# Editing a nanobody against the transglycosylase RlpA

An aspartate ends the target chain, placing negative charge beside a patch of valines, a leucine and a proline. The target is the endolytic peptidoglycan transglycosylase RlpA from Alphaproteobacteria, possibly a single domain of it, and the binder is a nanobody. All structures and binding changes here are computed, and none is confirmed by measurement.

Target sequence: MVSTAQAQSGKASWYASGHRTASGERFNPNGLTAAHRSLPFGTRVRVTNESNGRSVVVRINDRGPFAHGRIIDLARGAGRAIGMNGVARVAVAVVD

Starting nanobody: EVQLVESGGGLVQPGGSLRLSCAASGYTVSTAIHGWYRQAPGKGREFVAAIYTSGRTNYADSVKGRFTISRDNSKNTVYLQMNSLRAEDTAVYYCAAVSTSDLSKIYWGQGTQVTVSS

Folding the sequences together gives this model.
Amino acid sequence: MVSTAQAQSGKASWYASGHRTASGERFNPNGLTAAHRSLPFGTRVRVTNESNGRSVVVRINDRGPFAHGRIIDLARGAGRAIGMNGVARVAVAVVD
Amino acid sequence: EVQLVESGGGLVQPGGSLRLSCAASGYTVSTAIHGWYRQAPGKGREFVAAIYTSGRTNYADSVKGRFTISRDNSKNTVYLQMNSLRAEDTAVYYCAAVSTSDLSKIYWGQGTQVTVSS
Repeated sequence: MVSTAQAQSGKASWYASGHRTASGERFNPNGLTAAHRSLPFGTRVRVTNESNGRSVVVRINDRGPFAHGRIIDLARGAGRAIGMNGVARVAVAVVD
Repeated sequence: EVQLVESGGGLVQPGGSLRLSCAASGYTVSTAIHGWYRQAPGKGREFVAAIYTSGRTNYADSVKGRFTISRDNSKNTVYLQMNSLRAEDTAVYYCAAVSTSDLSKIYWGQGTQVTVSS
């Protein structure tokens, strides 16, 4: 049975700078992509902003964040889609 | 206790093939995301391939068309079929698992050496 449990909660930020992601593809700051420390590239996750309940599905194509307490960094387009105003608390779950 | 044990590495000629196995215990492989990674001497650990809970797969560009990740749920084992091997594929290959219930945790095997002699 596929679990409905949330797999990770923590802080997210967003970024718009960079040339290539860790997966080797060209970074698109307006895309629906994200950086995660351990998930394999190509993993799709739903990120829910806990303050407003908005969510977006992103594809992992980058590594990081490395700051303590931050679990995912979104490309600007994804952060915009969930109404982030700077750092936000999010829930992350794998979409399959 | 979660354990991953790789096997199947060895010495192979360029153009040859190997199949790596990653035997899992302590969980059911269909419930986790699995990846293969490799580390060549003097380099960082590099993503090779992933298989998701759905069975969908993804590959690094350098191995697409040559390597195939697969999963056999009845044997609780993940495989990496490596064809058309090249000298630059020489590395220690690691199996990894990420639980869908806690994405901050990643479990690693001990690694298995693959050497492609030119």

Numbering is sequential along each chain rather than by an antibody scheme. Initially, the binder's CDR1 Ile33 rests on target Pro40 and Val94, CDR2 follows target Phe41 to Thr43 and reaches Asp96, and CDR3 covers target Leu39 and its neighbours.

## 1. T53R and T100V

Binder Thr53 in CDR2 hydrogen-bonds to target Asp96, and Thr100 in CDR3 grazes target Val94. With both edits, predicted association with the target improves, and this becomes the running best. Arg53 forms a salt bridge with Asp96, and Val100 packs against Val94. Charge pairing and nonpolar contact could each help, but their shares are unresolved.

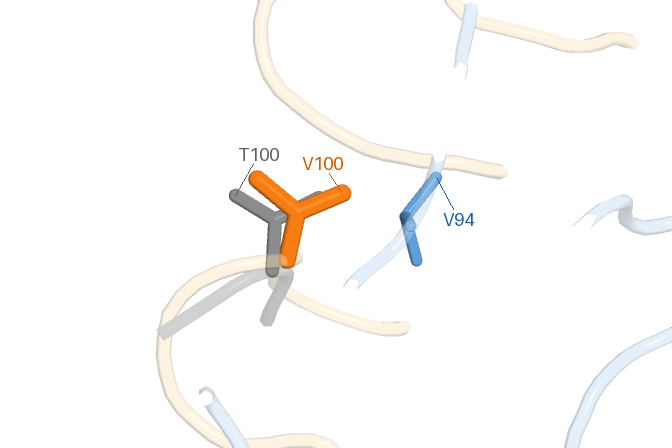
T100V beside target Val94, with the old side chain gray, the new one orange and target residues blue. The close-ups each come from a single predicted structure, whose polar contacts are dashed; the discussion ignores those that don't recur across predictions.

## 2. S101R

Binder Ser101 in CDR3 brushes target Ala7. With S101R, computed binding comes out weaker than for the running best, so serine stays. The arginine only skims target Ala5 and Gln6, while binder Leu103 loses a backbone hydrogen bond to Ala7. In this setting, the long side chain may disturb the loop without finding a partner.

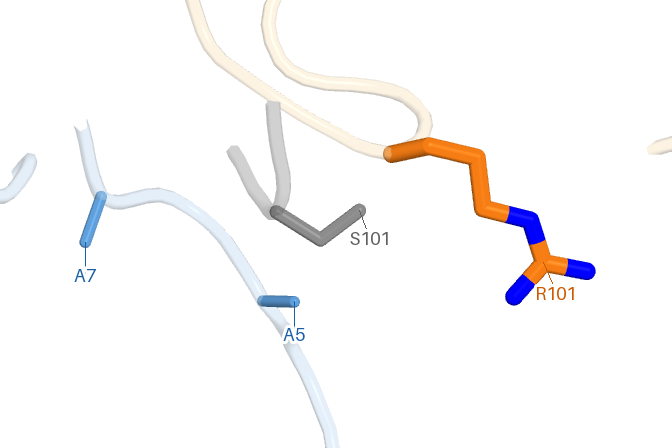
S101R with target Ala5 and Ala7.

## 3. L103I

Binder Leu103 in CDR3 packs against target Ala7, Gln8, Leu39, Val92 and Val94, and bonds to the Ala7 backbone. L103I raises predicted affinity and is carried forward. Ile103 keeps the Gln8, Leu39 and Val92 contacts, and its backbone now bonds to target Ser38. Binder Thr31, Ser54 and Val100 also gain contacts. Branching nearer the backbone may seat the loop better on this nonpolar patch.

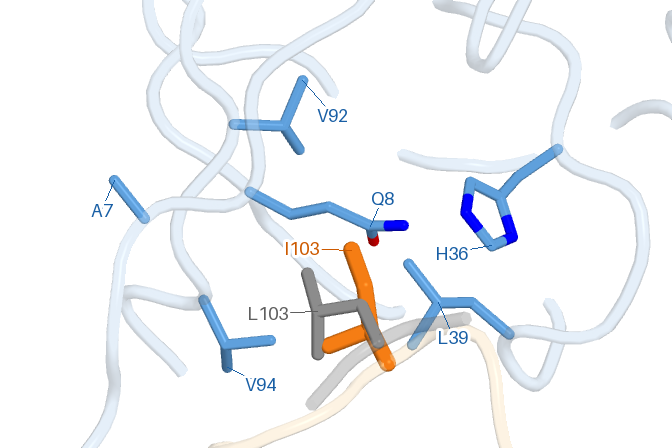
L103I among target Ala7, Gln8, His36, Leu39, Val92 and Val94.

## 4. A50G and S104L

Binder Ala50 in CDR2 lies lightly against target Pro40 and Phe41, as does CDR3 Ser104 against target Gln8 and Ser38. With the pair applied, predicted binding is greatly reduced, and both are dropped. The complex has no reliable arrangement, so contacts cannot explain the loss. Glycine might loosen CDR2, or leucine might crowd the interface.

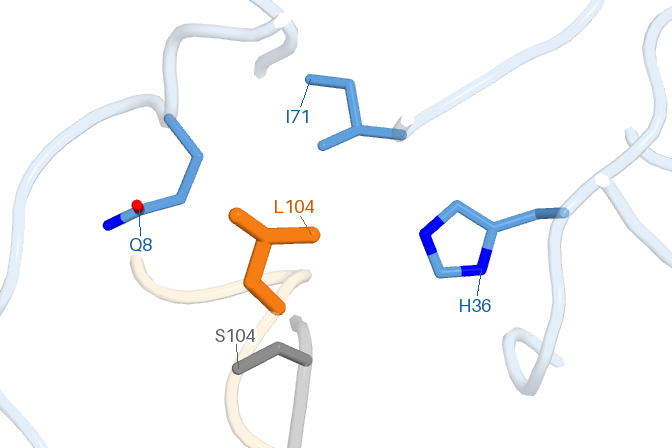
S104L near target Gln8, His36 and Ile71.

## 5. V98P and I103Y

In the binder's CDR3, Val98 rests on target Pro40, and Ile103 on target Gln8, Leu39 and Val92. With these edits, modelled association deteriorates sharply, and neither is kept. Pro98 adds contact with Leu39. Tyr103 bonds to the backbone of target Gln6 and Val94 but leaves Val92, and binder Arg53 loses its salt bridge. Either a rigid proline or a bulky ring could be shifting the binder.

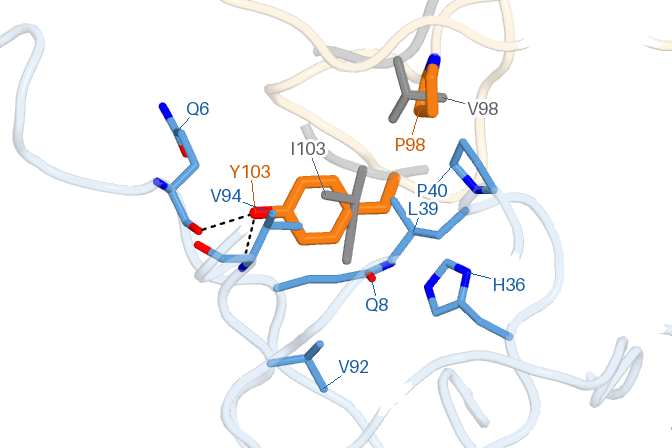
I103Y and V98P with target Gln8, Leu39, Pro40, Val92 and Val94.

## 6. Y52I

Binder Tyr52 in CDR2 lies over target Gly42 and Thr43 and hydrogen-bonds to the Phe41 backbone. With Y52I, predicted binding comes out far weaker than for the running best, which stands. No dependable placement emerges. Glycine leaves the target's backbone exposed, and a flat ring plausibly covers it better than a branched side chain.

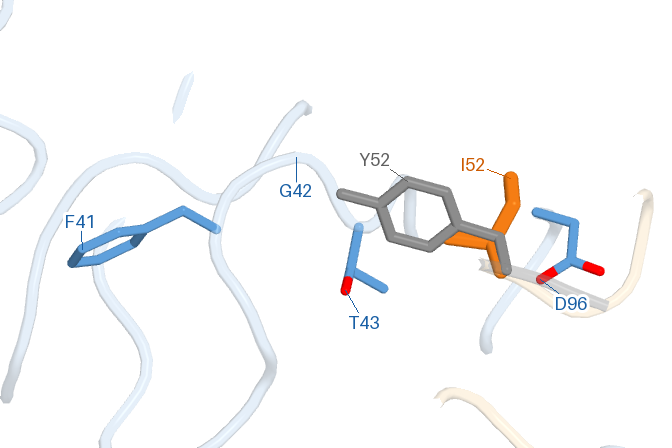
Y52I, laid onto the earlier design's pose, with target Phe41, Gly42, Thr43 and Asp96.

## 7. A32W, Y52F and S101R

Binder Ala32 in CDR1 has no steady target contact, Tyr52 lies along target Phe41 to Thr43, and Ser101 grazes target Thr4 and Gln6. These edits raise computed affinity greatly, and all enter the running best.

Phe52 gives up the hydrogen bond, stays on Gly42 and Thr43, and reaches target Asp96. Binder Arg56 now makes the Asp96 salt bridge in place of Arg53, which bonds to the backbone of target Val94 and Asp96. Trp32 finds no steady partner, and Arg101 only brushes target Gln8. A reseated CDR2 may explain the gain, but no edit earns individual credit, and S101R alone was unfavorable in step 2.

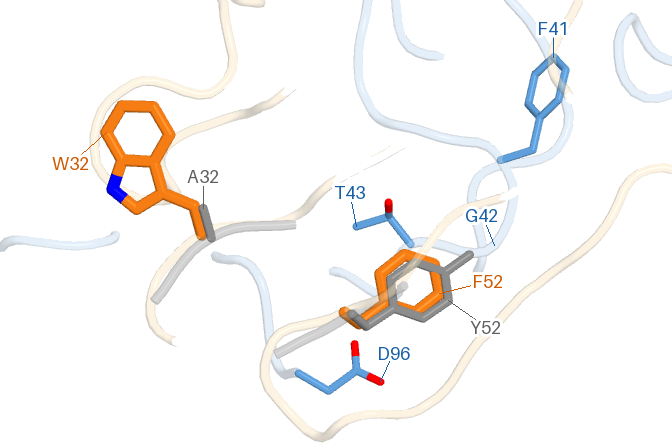
Y52F and A32W with target Phe41, Gly42, Thr43 and Asp96.

## 8. V100Y

Binder Val100 packs against target Gln6 and Val94, and its backbone bonds to target Gln8. With V100Y applied, binding is expected to be much reduced, so valine stays. Tyr100 touches target Ala5 and Val94 but loses the Gln8 bond, and binder Arg53 loses its backbone links. The ring is probably too large for this spot.

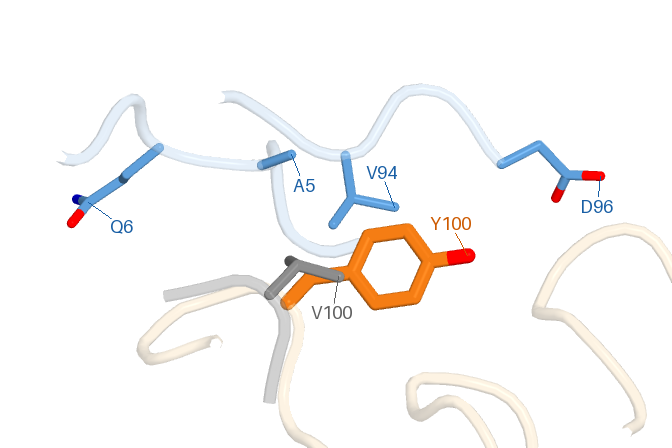
V100Y with target Ala5, Gln6, Val94 and Asp96.

## 9. F52R

Binder Phe52 covers target Gly42, Thr43 and Asp96. With F52R, predicted association deteriorates markedly, and the edit is discarded. Arg52 gains an Asp96 salt bridge and a bond to the Gly42 backbone, but leaves Thr43, while binder Arg53 loses its hold on the target's tail. As with isoleucine, the missing aromatic face seems costly, despite the added charge pair.

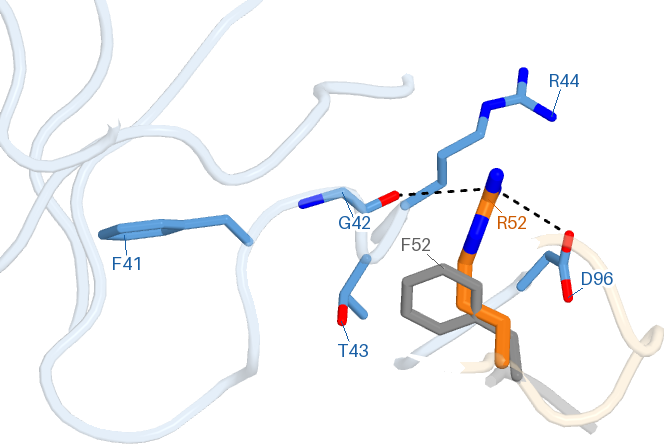
F52R with target Phe41, Gly42, Thr43, Arg44 and Asp96.

## 10. R53N and V98L

Binder Arg53 bonds to the backbone of target Val94 and Asp96, while Val98 skims target Ser38, Leu39 and Pro40. With both edits, modelled binding comes out weaker than for the running best, and neither is retained. Leu98 packs more fully on that loop, but Asn53 hardly reaches Asp96, and binder Val100 loses its bond to target Gln8. The lost hydrogen bonds may outweigh the extra packing.

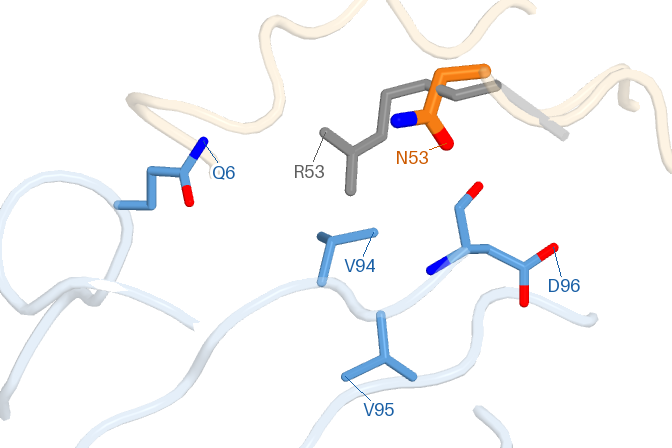
R53N with target Gln6, Val94, Val95 and Asp96.

## 11. I33S and S54L

Binder Ile33 packs on target Pro40 and Val94, and CDR2 Ser54 grazes target Asp96. Under these edits, predicted affinity falls steeply, leaving the running best unchanged. Ser33 makes no steady contact, Leu54 remains marginal, and binder Arg53 shifts its bonding to target Val95. Uncovering the nonpolar patch is a likely cause, though I33S is not tested alone.

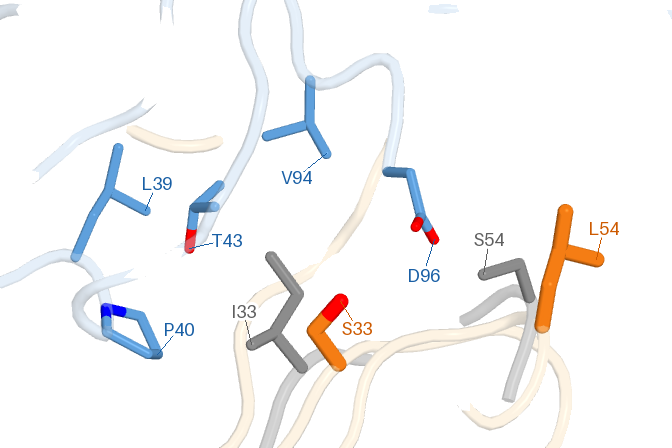
I33S and S54L with target Leu39, Pro40, Thr43, Val94 and Asp96.

## 12. R56K

Binder Arg56 in CDR2 bonds to the backbone of target Gly42, pairs with Asp96, and packs against Arg44 despite their like charges. With R56K applied, predicted binding is reduced, so arginine stays. Lys56 has no steady partner, and binder Arg53 takes over the salt bridge. Charge alone seems insufficient, perhaps because arginine's broad, flat tip can bond and stack at once.

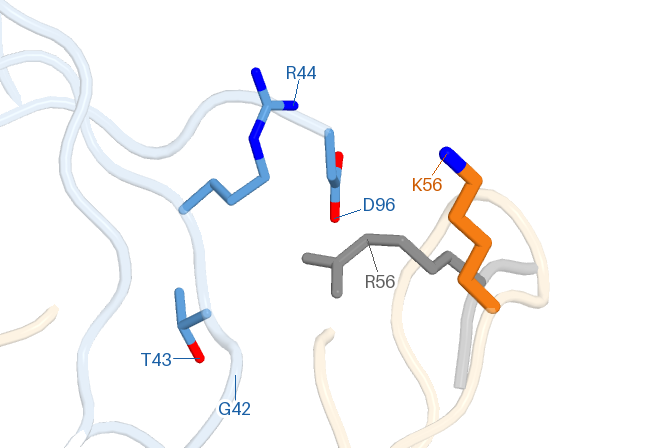
R56K with target Gly42, Thr43, Arg44 and Asp96.

## 13. F52Y, R101S and I103L

Binder Phe52 covers target Gly42, Thr43 and Asp96, Arg101 brushes target Gln8, and Ile103 packs on target Gln8, His36, Leu39 and Val92. With these reversions, computed association deteriorates greatly, and they are set aside. Tyr52 regains its bond to target Phe41 but leaves Asp96, Ser101 skims target Gln6, and Leu103 trades His36 for target Val94. The result agrees with steps 3 and 7 and suggests that binder Trp32, still present, cannot sustain the gain alone.

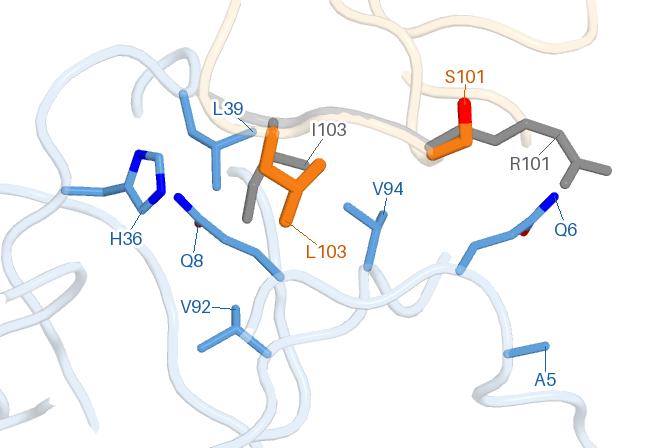
I103L and R101S with target Gln6, Gln8, His36, Leu39, Val92 and Val94.

## 14. R53G

Binder Arg53 packs on target Asp96 and bonds to the backbone there and at Val94. With R53G, predicted binding comes out weaker than for the running best, which is retained. Gly53 scarcely meets Asp96, and binder Val100 and Ile103 lose backbone bonds to target Gln8 and Ser38, respectively. The arginine may therefore help position CDR3 as well.

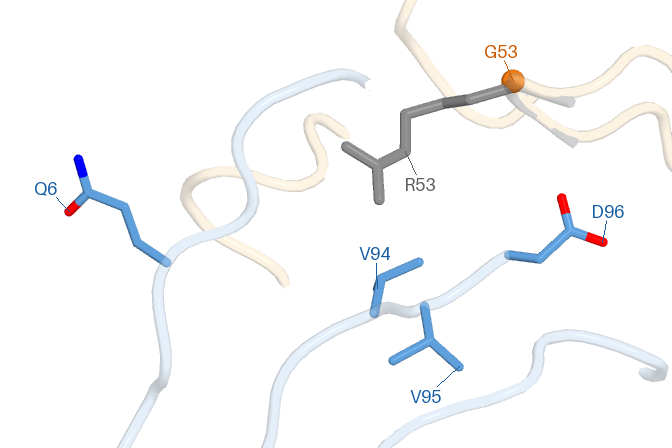
R53G with target Gln6, Val94, Val95 and Asp96.

## 15. I33L, R56K and N58L

Binder Ile33 sits on target Pro40 and Val94, Arg56 spans target Gly42, Arg44 and Asp96, and CDR2 Asn58 bonds to the backbone of target Phe41. Together these edits make expected affinity fall sharply, and none is kept. The modelled placement is too uncertain to interpret. R56K is already unfavorable alone, and leucine cannot reproduce asparagine's side-chain hydrogen bonding.

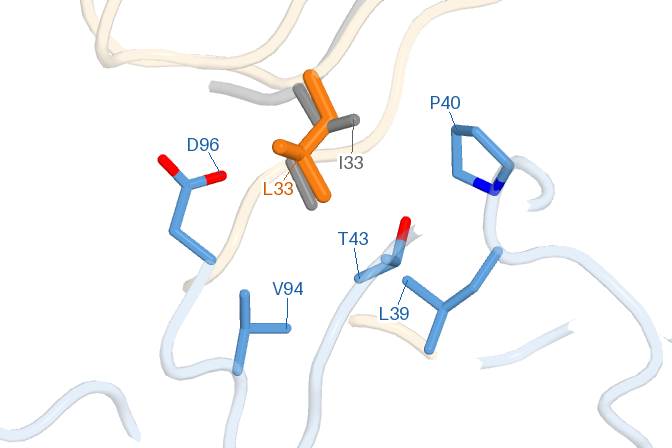
I33L with target Leu39, Pro40, Thr43, Val94 and Asp96.

## 16. R53Y

Binder Arg53 holds the target's tail at Val94 and Asp96. With R53Y applied, modelled binding is greatly reduced, so arginine remains. Tyr53 makes only glancing contact with Asp96, and binder Val100 and Ile103 each lose a contact with target Gln8. Like asparagine and glycine, tyrosine apparently lacks the combination of reach and positive charge that suits this acidic end.

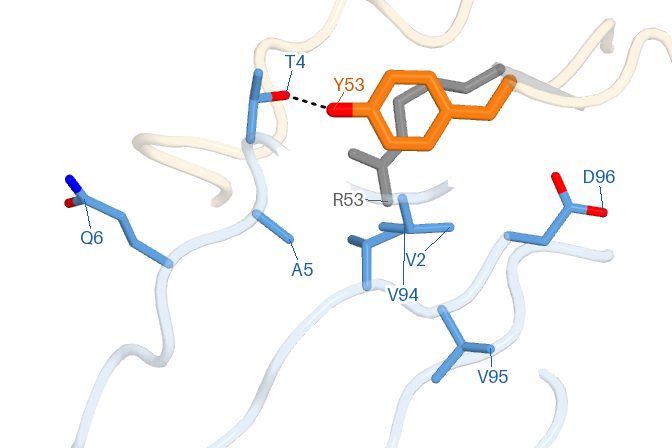
R53Y with target Ala5, Gln6, Val94, Val95 and Asp96.

## 17. N58D, I103F and I106D

Binder Asn58 bonds to the target's Phe41 backbone, Ile103 sits among target Gln8, His36, Leu39 and Val92, and CDR3 Ile106 rests on target Ser38. With these edits, predicted association deteriorates severely, and all are dropped. Asp58 loses the hydrogen bond, plausibly because aspartate cannot donate one to a backbone carbonyl. Asp106 still touches Ser38. Phe103 reaches target Val94, while binder Ile33 loses it. Blame cannot be assigned to one edit.

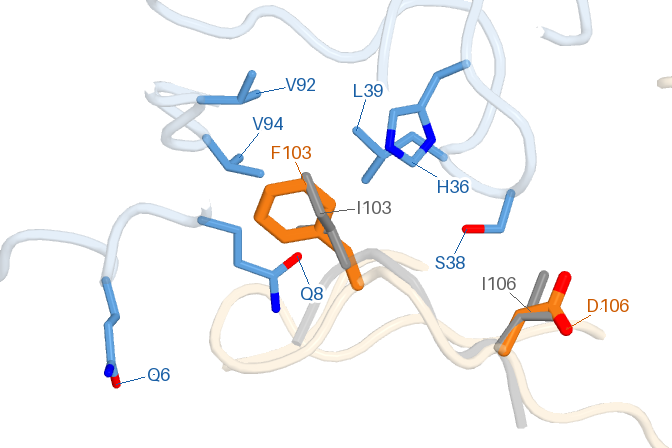
I103F and I106D with target Gln8, His36, Ser38, Leu39, Val92 and Val94.

## What this target wants from a binder

The overall best is the step 7 design, carrying A32W, Y52F, T53R, T100V, S101R and L103I. It is predicted to bind far better than the start, with a confidently modelled interface.

Final nanobody: EVQLVESGGGLVQPGGSLRLSCAASGYTVSTWIHGWYRQAPGKGREFVAAIFRSGRTNYADSVKGRFTISRDNSKNTVYLQMNSLRAEDTAVYYCAAVSVRDISKIYWGQGTQVTVSS

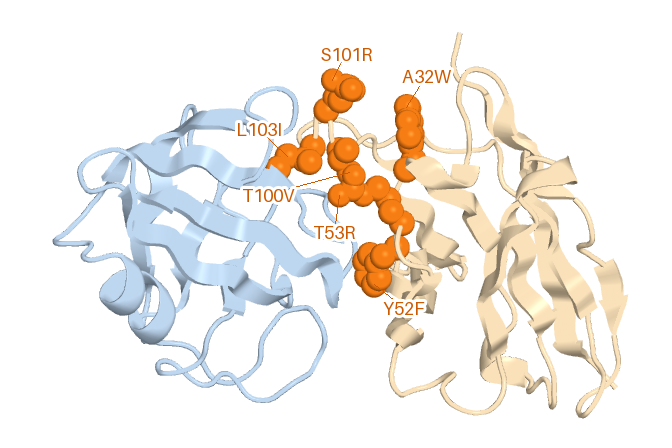
The whole final complex, with the target pale blue, the binder pale orange and side chains that differ from the start as orange spheres.

The predictions favor compact, branched nonpolar side chains on the target's hydrophobic patch: binder Ile33 on Pro40 and Val94, Val100 on Val94, and Ile103 on Leu39 and Val92. Framework Phe47 on target Phe41 and binder Ile106 on target Ser38 extend the contact.

In CDR2, they favor an aromatic ring at 52 over target Gly42 and Thr43, with phenylalanine in the best combination. Arginines at binder 53 and 56 suit the target's acidic end, the first holding its backbone and the second pairing with Asp96. Binder Asn58 supplies a hydrogen bond to the target's Phe41 backbone. Binder Trp32 and Arg101 have no demonstrated individual benefit.

The predictions disfavor isoleucine or arginine at binder 52, glycine or tyrosine at 53, lysine at 56 and tyrosine at 100. Rings at 103 and replacements at 33 or 58 also fare poorly, though only tested alongside other edits. Overall, they favor preserving the fit of CDR2 and CDR3 together over adding a contact that displaces its neighbours.